Designing a minibinder against a Flavobacteriaceae HEPN domain-containing protein

Target sequence: MGTFAEHITQSRNNLDFLSKVNTNINNSWDWQVTVCFYSALHLMNAHIVSKTHKNYLSHNQVAEVINPFNSLSVAKLDEETYLSYNKLVQLSRRARYLLSENFTKKGIVDVQPACITYSKHFKKSIYHLDKVLSFICKNYNVNFGKINISCIDLKGLEYTYFTIS

Starting binder sequence: MSKELEKPVEDFFKDLRKHIKSDLKDDFEKALRGSSSSDKDEEKKKYKKAKKEAEKRLNKAEKNFLEAVKKNQ

This is the structural model for those sequences.
Amino acid sequence: MGTFAEHITQSRNNLDFLSKVNTNINNSWDWQVTVCFYSALHLMNAHIVSKTHKNYLSHNQVAEVINPFNSLSVAKLDEETYLSYNKLVQLSRRARYLLSENFTKKGIVDVQPACITYSKHFKKSIYHLDKVLSFICKNYNVNFGKINISCIDLKGLEYTYFTIS
Amino acid sequence: MSKELEKPVEDFFKDLRKHIKSDLKDDFEKALRGSSSSDKDEEKKKYKKAKKEAEKRLNKAEKNFLEAVKKNQ
């Protein structure tokens, strides 16, 4: 089981990794979107551990526990933060989902091709990740520094946890 | 420089493997509950195939990522 501190540490490592990938690896928007999501997943697990002493590795299990309409959960979120987490899930699945969607129904087994990820999708990921980070920093005594990233579609936008160059 | 990026790549993929494996297990368990008949063996076969394919794709993605890191150094 991961602790609150371990989940925060992994999220920081993922954010540092995101900056390095953004700076050093061209044409990697699909992976940058993916790293954004898994940073948020650990942030949500930090919240869940704080409230329940449990954590979850599955996207759907995390989403069920933080759902504002789950009347049985002590870890439910406000609607804005929950919507941001779900958007990050959607963007990551669009870009890089490896196999779980291929179990759906009608016996389809083949891996669906990933959709092409553009810098516009990364912009959406940064917007939503900034919201998730804000929730964590506001509700827990945790500080995140600003992460340096470059993206043409982010020009002219201001973020709490990202420095746009 | 490349050593500075290789460890972060390895760390990220180590963590990612845990999450992907858990997602597959969760989907499998949901499929079993939806199978109210004798088709549980077929769902298990699909799950084993999906695990193998996911491991294959994750290994390839990490390898390609590490190669890209080395080329950009």

The site on the target includes a hydrophobic patch (Phe17, Val21, Ile25, Trp31, Val35, Tyr38) and a more polar stretch around His42, Ser58 and His59. The binder has two helices and meets the site mainly through the first. All structures here are predictions, and each effect on binding is judged from the modelled interface rather than measured. Every step substitutes binder residues in the working design, the best so far, and is compared with it.

Step 1. Q: What happens when Pro8 goes to Met and Asp11 to Asn, both in helix 1?
A: The modelled interface improves, and both substitutions are kept. Met8 retains proline's contact with target Phe17 and also reaches Asp16, while Asn11 preserves the hydrogen bond to target Gln10. Methionine's length and better fit in a helix may help, though the two effects cannot be separated.

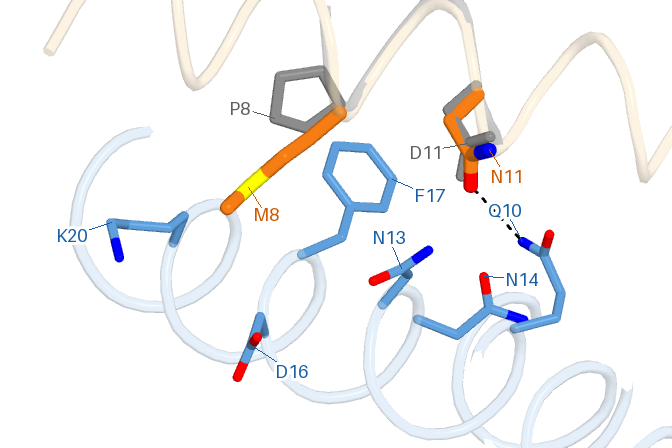
Pro8 to Met and Asp11 to Asn near target Gln10, Asp16 and Phe17, with old side chains gray, new ones orange and target residues blue. These views use one predicted model apiece and draw its polar contacts as dashes; some don't hold up in repeat predictions, and the text doesn't count them.

Step 2. Q: How do Phe12 to Val, Asp15 to Asn, Lys18 to Arg and Lys30 to Glu fare?
A: Computed binding barely moves, so the working design stands. The smaller Val12 gives up target Trp31, Val35 and Tyr38, and the binder shifts. Asn15 still hydrogen-bonds to target His42, and new contacts, including Arg18 against target Leu57, may compensate.

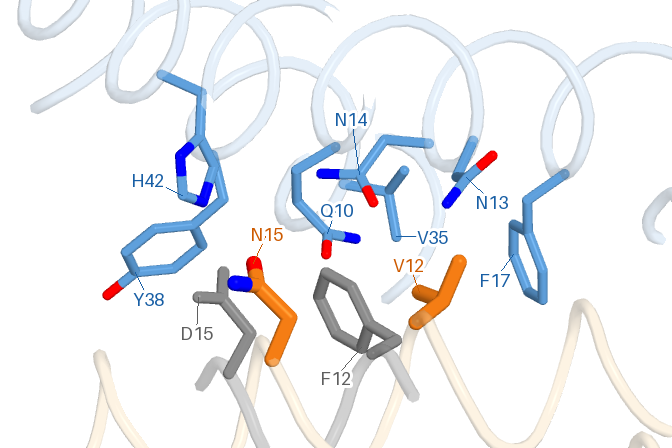
Phe12 to Val and Asp15 to Asn beside target Phe17, Tyr38 and His42.

Step 3. Q: What about Phe12 to Glu, Asp15 to Asn, Glu43 to Leu and Arg57 to Lys?
A: Predicted affinity is lower, and the set is dropped. Glu12 hydrogen-bonds to target Asn14 but leaves Trp31, Val35 and Tyr38, plausibly because a charge suits that patch poorly. The binder moves, and Asn15 loses target His42.

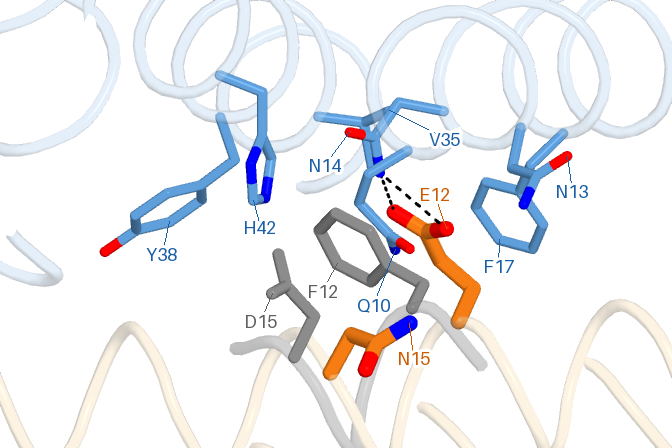
Phe12 to Glu and Asp15 to Asn near target Asn14, Phe17 and His42.

Step 4. Q: What follows from Val9 to Thr, Asn11 to Gly, Leu24 to Pro and Phe65 to Tyr?
A: The modelled interface deteriorates sharply, and none is kept. Gly11 loses the bond to target Gln10, Tyr65 trades target Val21 for Ser28, and the displaced binder loses His19's hydrogen bonds. Glycine and proline may both unsettle helix 1.

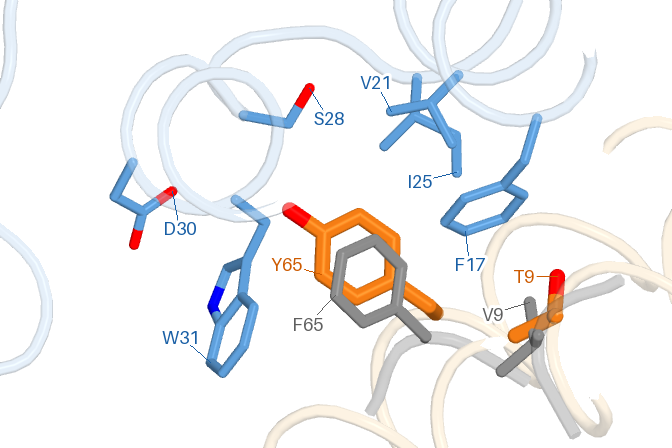
Phe65 to Tyr and Val9 to Thr by target Phe17, Ile25 and Trp31.

Step 5. Q: Do Asp26 to Asn in helix 1 and Glu43 to Leu in helix 2 matter?
A: Predicted affinity is about level, and neither is adopted. Asn26 rests against target Ser58 without aspartate's hydrogen bond, which therefore seems dispensable. Leu43 only grazes target Phe103.

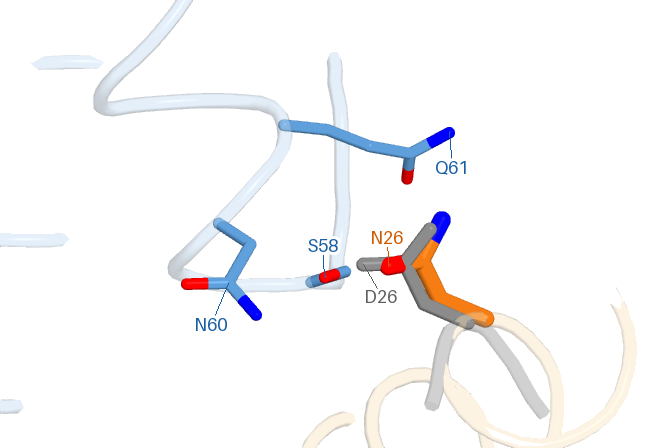
Asp26 to Asn beside target Ser58, Asn60 and Gln61.

Step 6. Q: What comes of Leu16 to Lys, His19 to Tyr, Ile20 to Arg and Leu58 to Val?
A: Computed binding holds steady, so the working design stays. In a shifted arrangement, Lys16 exchanges target Trp31 for Thr34. Tyr19 loses histidine's hydrogen bonds to target His42 and the Leu57 backbone, but lies against both residues and His59, perhaps offsetting the loss.

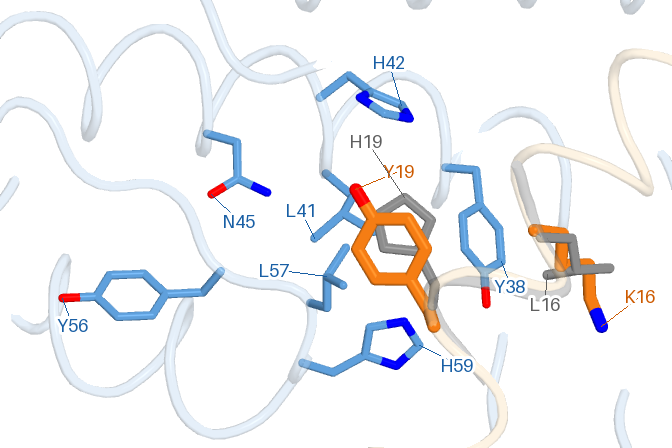
His19 to Tyr and Leu16 to Lys near target Tyr38, His42 and Leu57.

Step 7. Q: How does the design respond to Phe12 to Ile, Asp27 to Asn, Lys46 to His and Glu53 to Asp?
A: Computed binding goes down, and the set is discarded. Ile12 is hydrophobic but no longer reaches target Trp31, Val35 or Tyr38. Valine lost these without penalty in step 2, so the accompanying shift, which breaks His19's hydrogen bonds, may matter too.

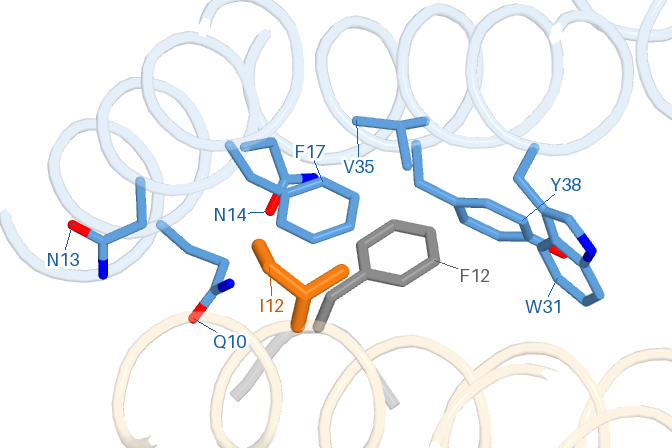
Phe12 to Ile among target Asn14, Phe17, Trp31 and Tyr38.

Step 8. Q: What do Leu5 to Phe, Ile20 to Val, Asp27 to Glu and Phe28 to Tyr do?
A: Predicted affinity is higher, and all four enter the working design. Leu5 touched target Phe17 and Lys20, while the broader Phe5 also covers Val21, Asn24 and Ile25. Glu27 hydrogen-bonds to target Asn60 and Thr104. Either could contribute, whereas Val20 and Tyr28 make no lasting contact.

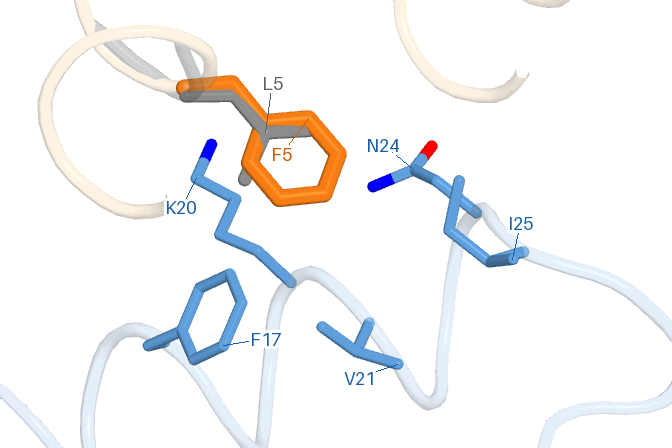
Leu5 to Phe against target Phe17, Lys20, Val21, Asn24 and Ile25.

Step 9. Q: What is the effect of Ser22 to Ala, Arg57 to Asp, Phe65 to Met and Asn72 to Ser?
A: The modelled interface improves, and these are carried forward. The contacts do not explain why. Ala22 and Ser72 give up hydrogen bonds to the target backbone, and Asp57 leaves target Tyr97. Met65 keeps target Phe17 and Trp31 but not Val21 or Ile25. Alanine, now against target Leu57 and Ser58, may steady helix 1.

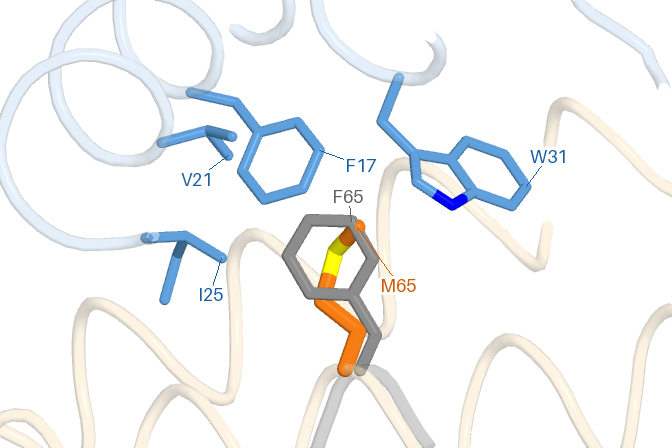
Phe65 to Met beside target Phe17, Val21, Ile25 and Trp31.

Step 10. Q: How do Val20 to Ile, Asp23 to Asn, Glu27 to Arg and Met65 to Glu turn out?
A: Computed binding goes down, leaving the working design in place. Glu27 had a salt bridge to target Arg93 in that design, whereas Arg27 puts like charges together. Glu65 leaves target Phe17 and sets a charge against Trp31. Either may cost binding in the model, while Asn23 still hydrogen-bonds to target Ser58 and His59.

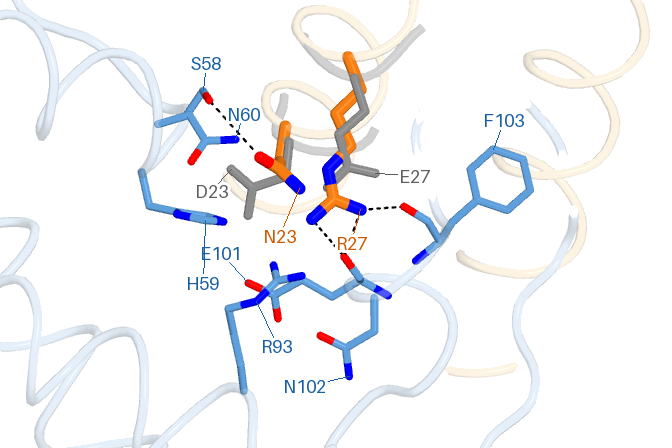
Asp23 to Asn and Glu27 to Arg near target Ser58, His59 and Arg93.

Step 11. Q: What happens with Met1 to Gly, Val9 to Thr, Glu10 to Arg and Lys30 to Met?
A: The modelled interface is comparable, and nothing is adopted. Thr9, shaped much like valine, still meets target Phe17. Met30 forfeits the salt bridge to target Glu64, apparently at little cost, and Gly1 and Arg10 stay clear of the target.

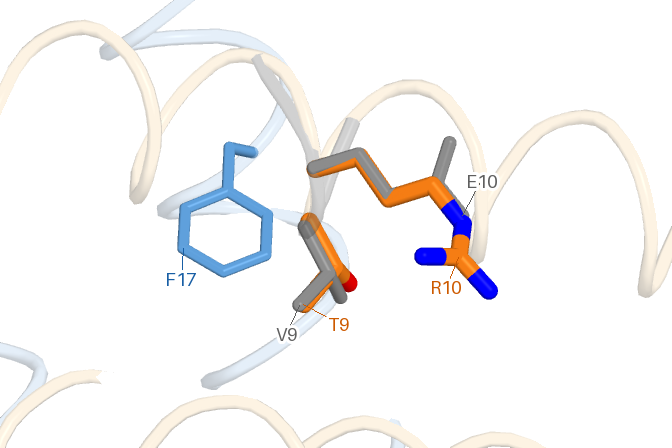
Val9 to Thr and Glu10 to Arg, shown with target Phe17.

Step 12. Q: And Val9 to Thr, Asp26 to Asn, Lys30 to Met and Asp39 to Tyr?
A: Predicted affinity hardly changes, so the working design remains. The hydrogen bond to target Ser58 from position 26 goes, as do the salt bridges to target Glu64 and Arg93, suggesting that these polar links add little. Tyr39 finds no partner.

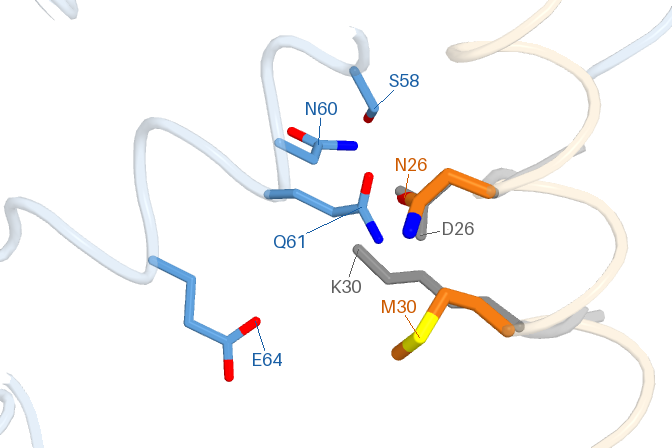
Asp26 to Asn and Lys30 to Met near target Ser58 and Glu64.

Step 13. Q: What do Glu43 to Leu and Lys46 to Leu bring to helix 2?
A: Computed binding is essentially unchanged, and neither is kept. Neither old residue held the target, while Leu46 settles against target Phe103 and Gly107 and Leu43 brushes Phe103. This extra hydrophobic contact brings no net gain, and Glu27 loses target Arg93.

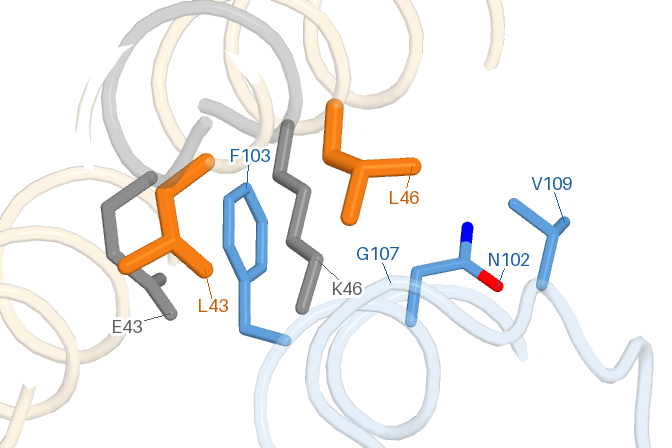
Lys46 to Leu and Glu43 to Leu by target Phe103, Gly107 and Val109.

Step 14. Q: How do Phe5 to Tyr, Asn11 to Trp, Phe12 to Tyr and Glu53 to Trp fare?
A: Predicted affinity is far lower, and all are dropped. Tyr12 loses target Asn14, Trp31 and Tyr38, and Tyr5 loses target Ile25 while hydrogen-bonding to the nearby backbone. The binder shifts, and Leu16 leaves target Trp31. The hydroxyls may fit the hydrophobic patch poorly, though the bulky tryptophans could share responsibility.

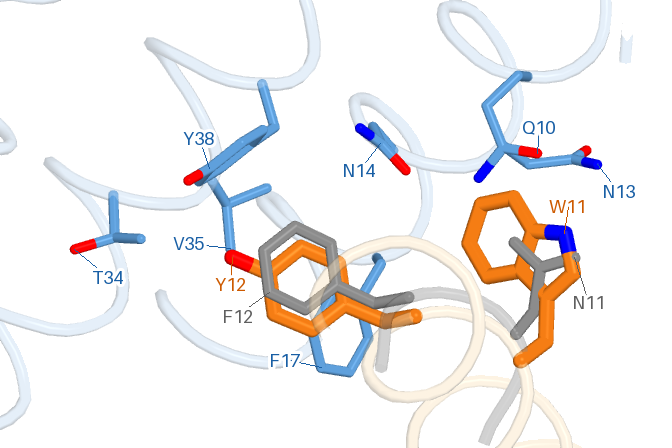
Phe12 to Tyr and Asn11 to Trp near target Gln10, Phe17 and Val35.

Step 15. Q: What results from Asp26 to Asn with Lys51 to Leu?
A: The modelled interface is much the same, so the working design stands. Asn26 again gives up the hydrogen bond to target Ser58, this time also touching Gln61. Position 51 stays off the target with either side chain.

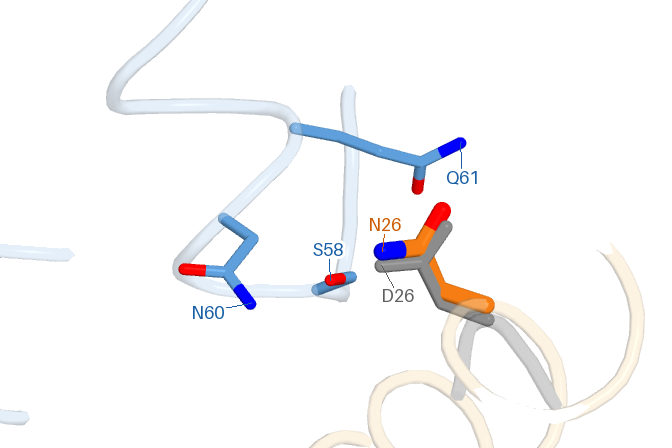
Asp26 to Asn next to target Ser58 and Gln61.

Step 16. Q: What about Asn11 to Asp, Leu24 to Ile, Ser38 to Gly and Asp57 to Glu?
A: Computed binding stays level, and the set is not kept. Asp11 hydrogen-bonds to target Gln10 as asparagine does, and Ile24 gains target Ser100. Tolerance of this reversal at position 11 hints that Met8 drove the gain in step 1.

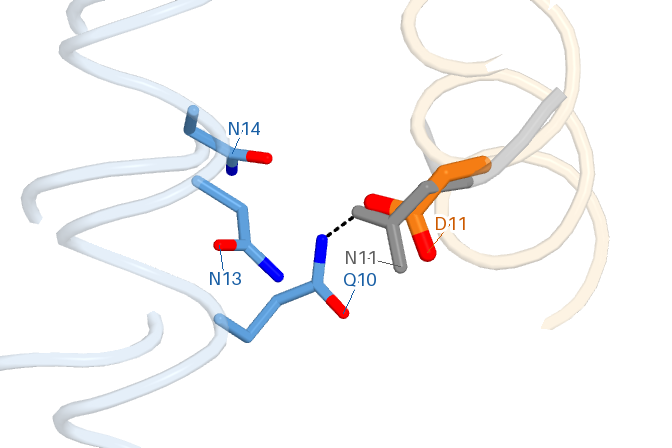
Asn11 to Asp beside target Gln10, Asn13 and Asn14.

Step 17. Q: What follows from Asn11 to Asp, His19 to Tyr, Val20 to Met and Ala68 to Val?
A: The modelled interface deteriorates, and the working design is retained. Tyr19 hydrogen-bonds to target Asn45 instead of His42 and leaves Leu57, while Asp11 loses target Gln10. Val68 touches target Ile25, as alanine did. Tyr19 was tolerated in step 6 and Asp11 in step 16, so the combination may be responsible.

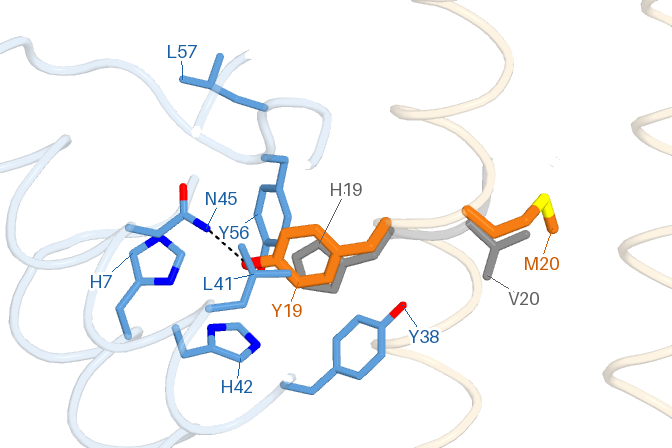
His19 to Tyr and Val20 to Met near target His42, Asn45 and Leu57.

The best design combines steps 1, 8 and 9, and its predicted binding is far better than that of the start.

Final binder sequence: MSKEFEKMVENFFKDLRKHVKADLKDEYEKALRGSSSSDKDEEKKKYKKAKKEAEKDLNKAEKNMLEAVKKSQ

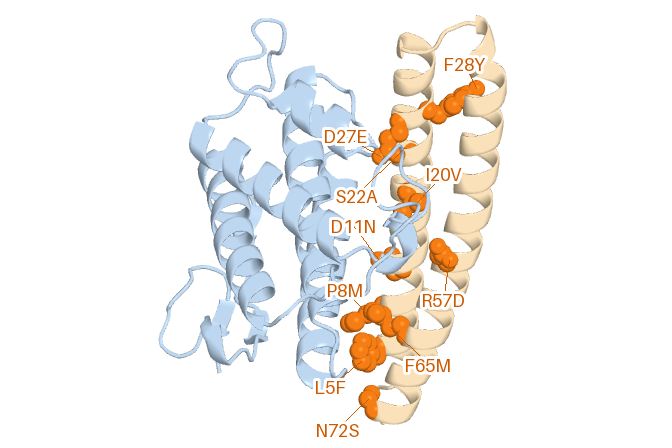
The final complex, with the target pale blue, the binder pale orange and side chains that differ from the start as orange spheres.

The predictions favor hydrophobic side chains over the target's Phe17 and Trp31 patch: Phe at binder positions 5 and 12, Met at 8 and 65, and Leu at 16. Phe12 spans the patch better than any replacement tried. Further along helix 1, they favor Asp15 and His19 hydrogen-bonded to target His42, a small Ala22 against target Leu57 and Ser58, and polar Asp23 at target Ser58 and His59. Glu27 suits the positive charge of target Arg93, although that salt bridge, like the polar links from binder positions 26 and 30, appears expendable.

The predictions disfavor sets that place Glu or Tyr at 12 or 65, Arg at 27, or Gly and Pro within helix 1. Those substitutions always came with others, so each caution is an inference.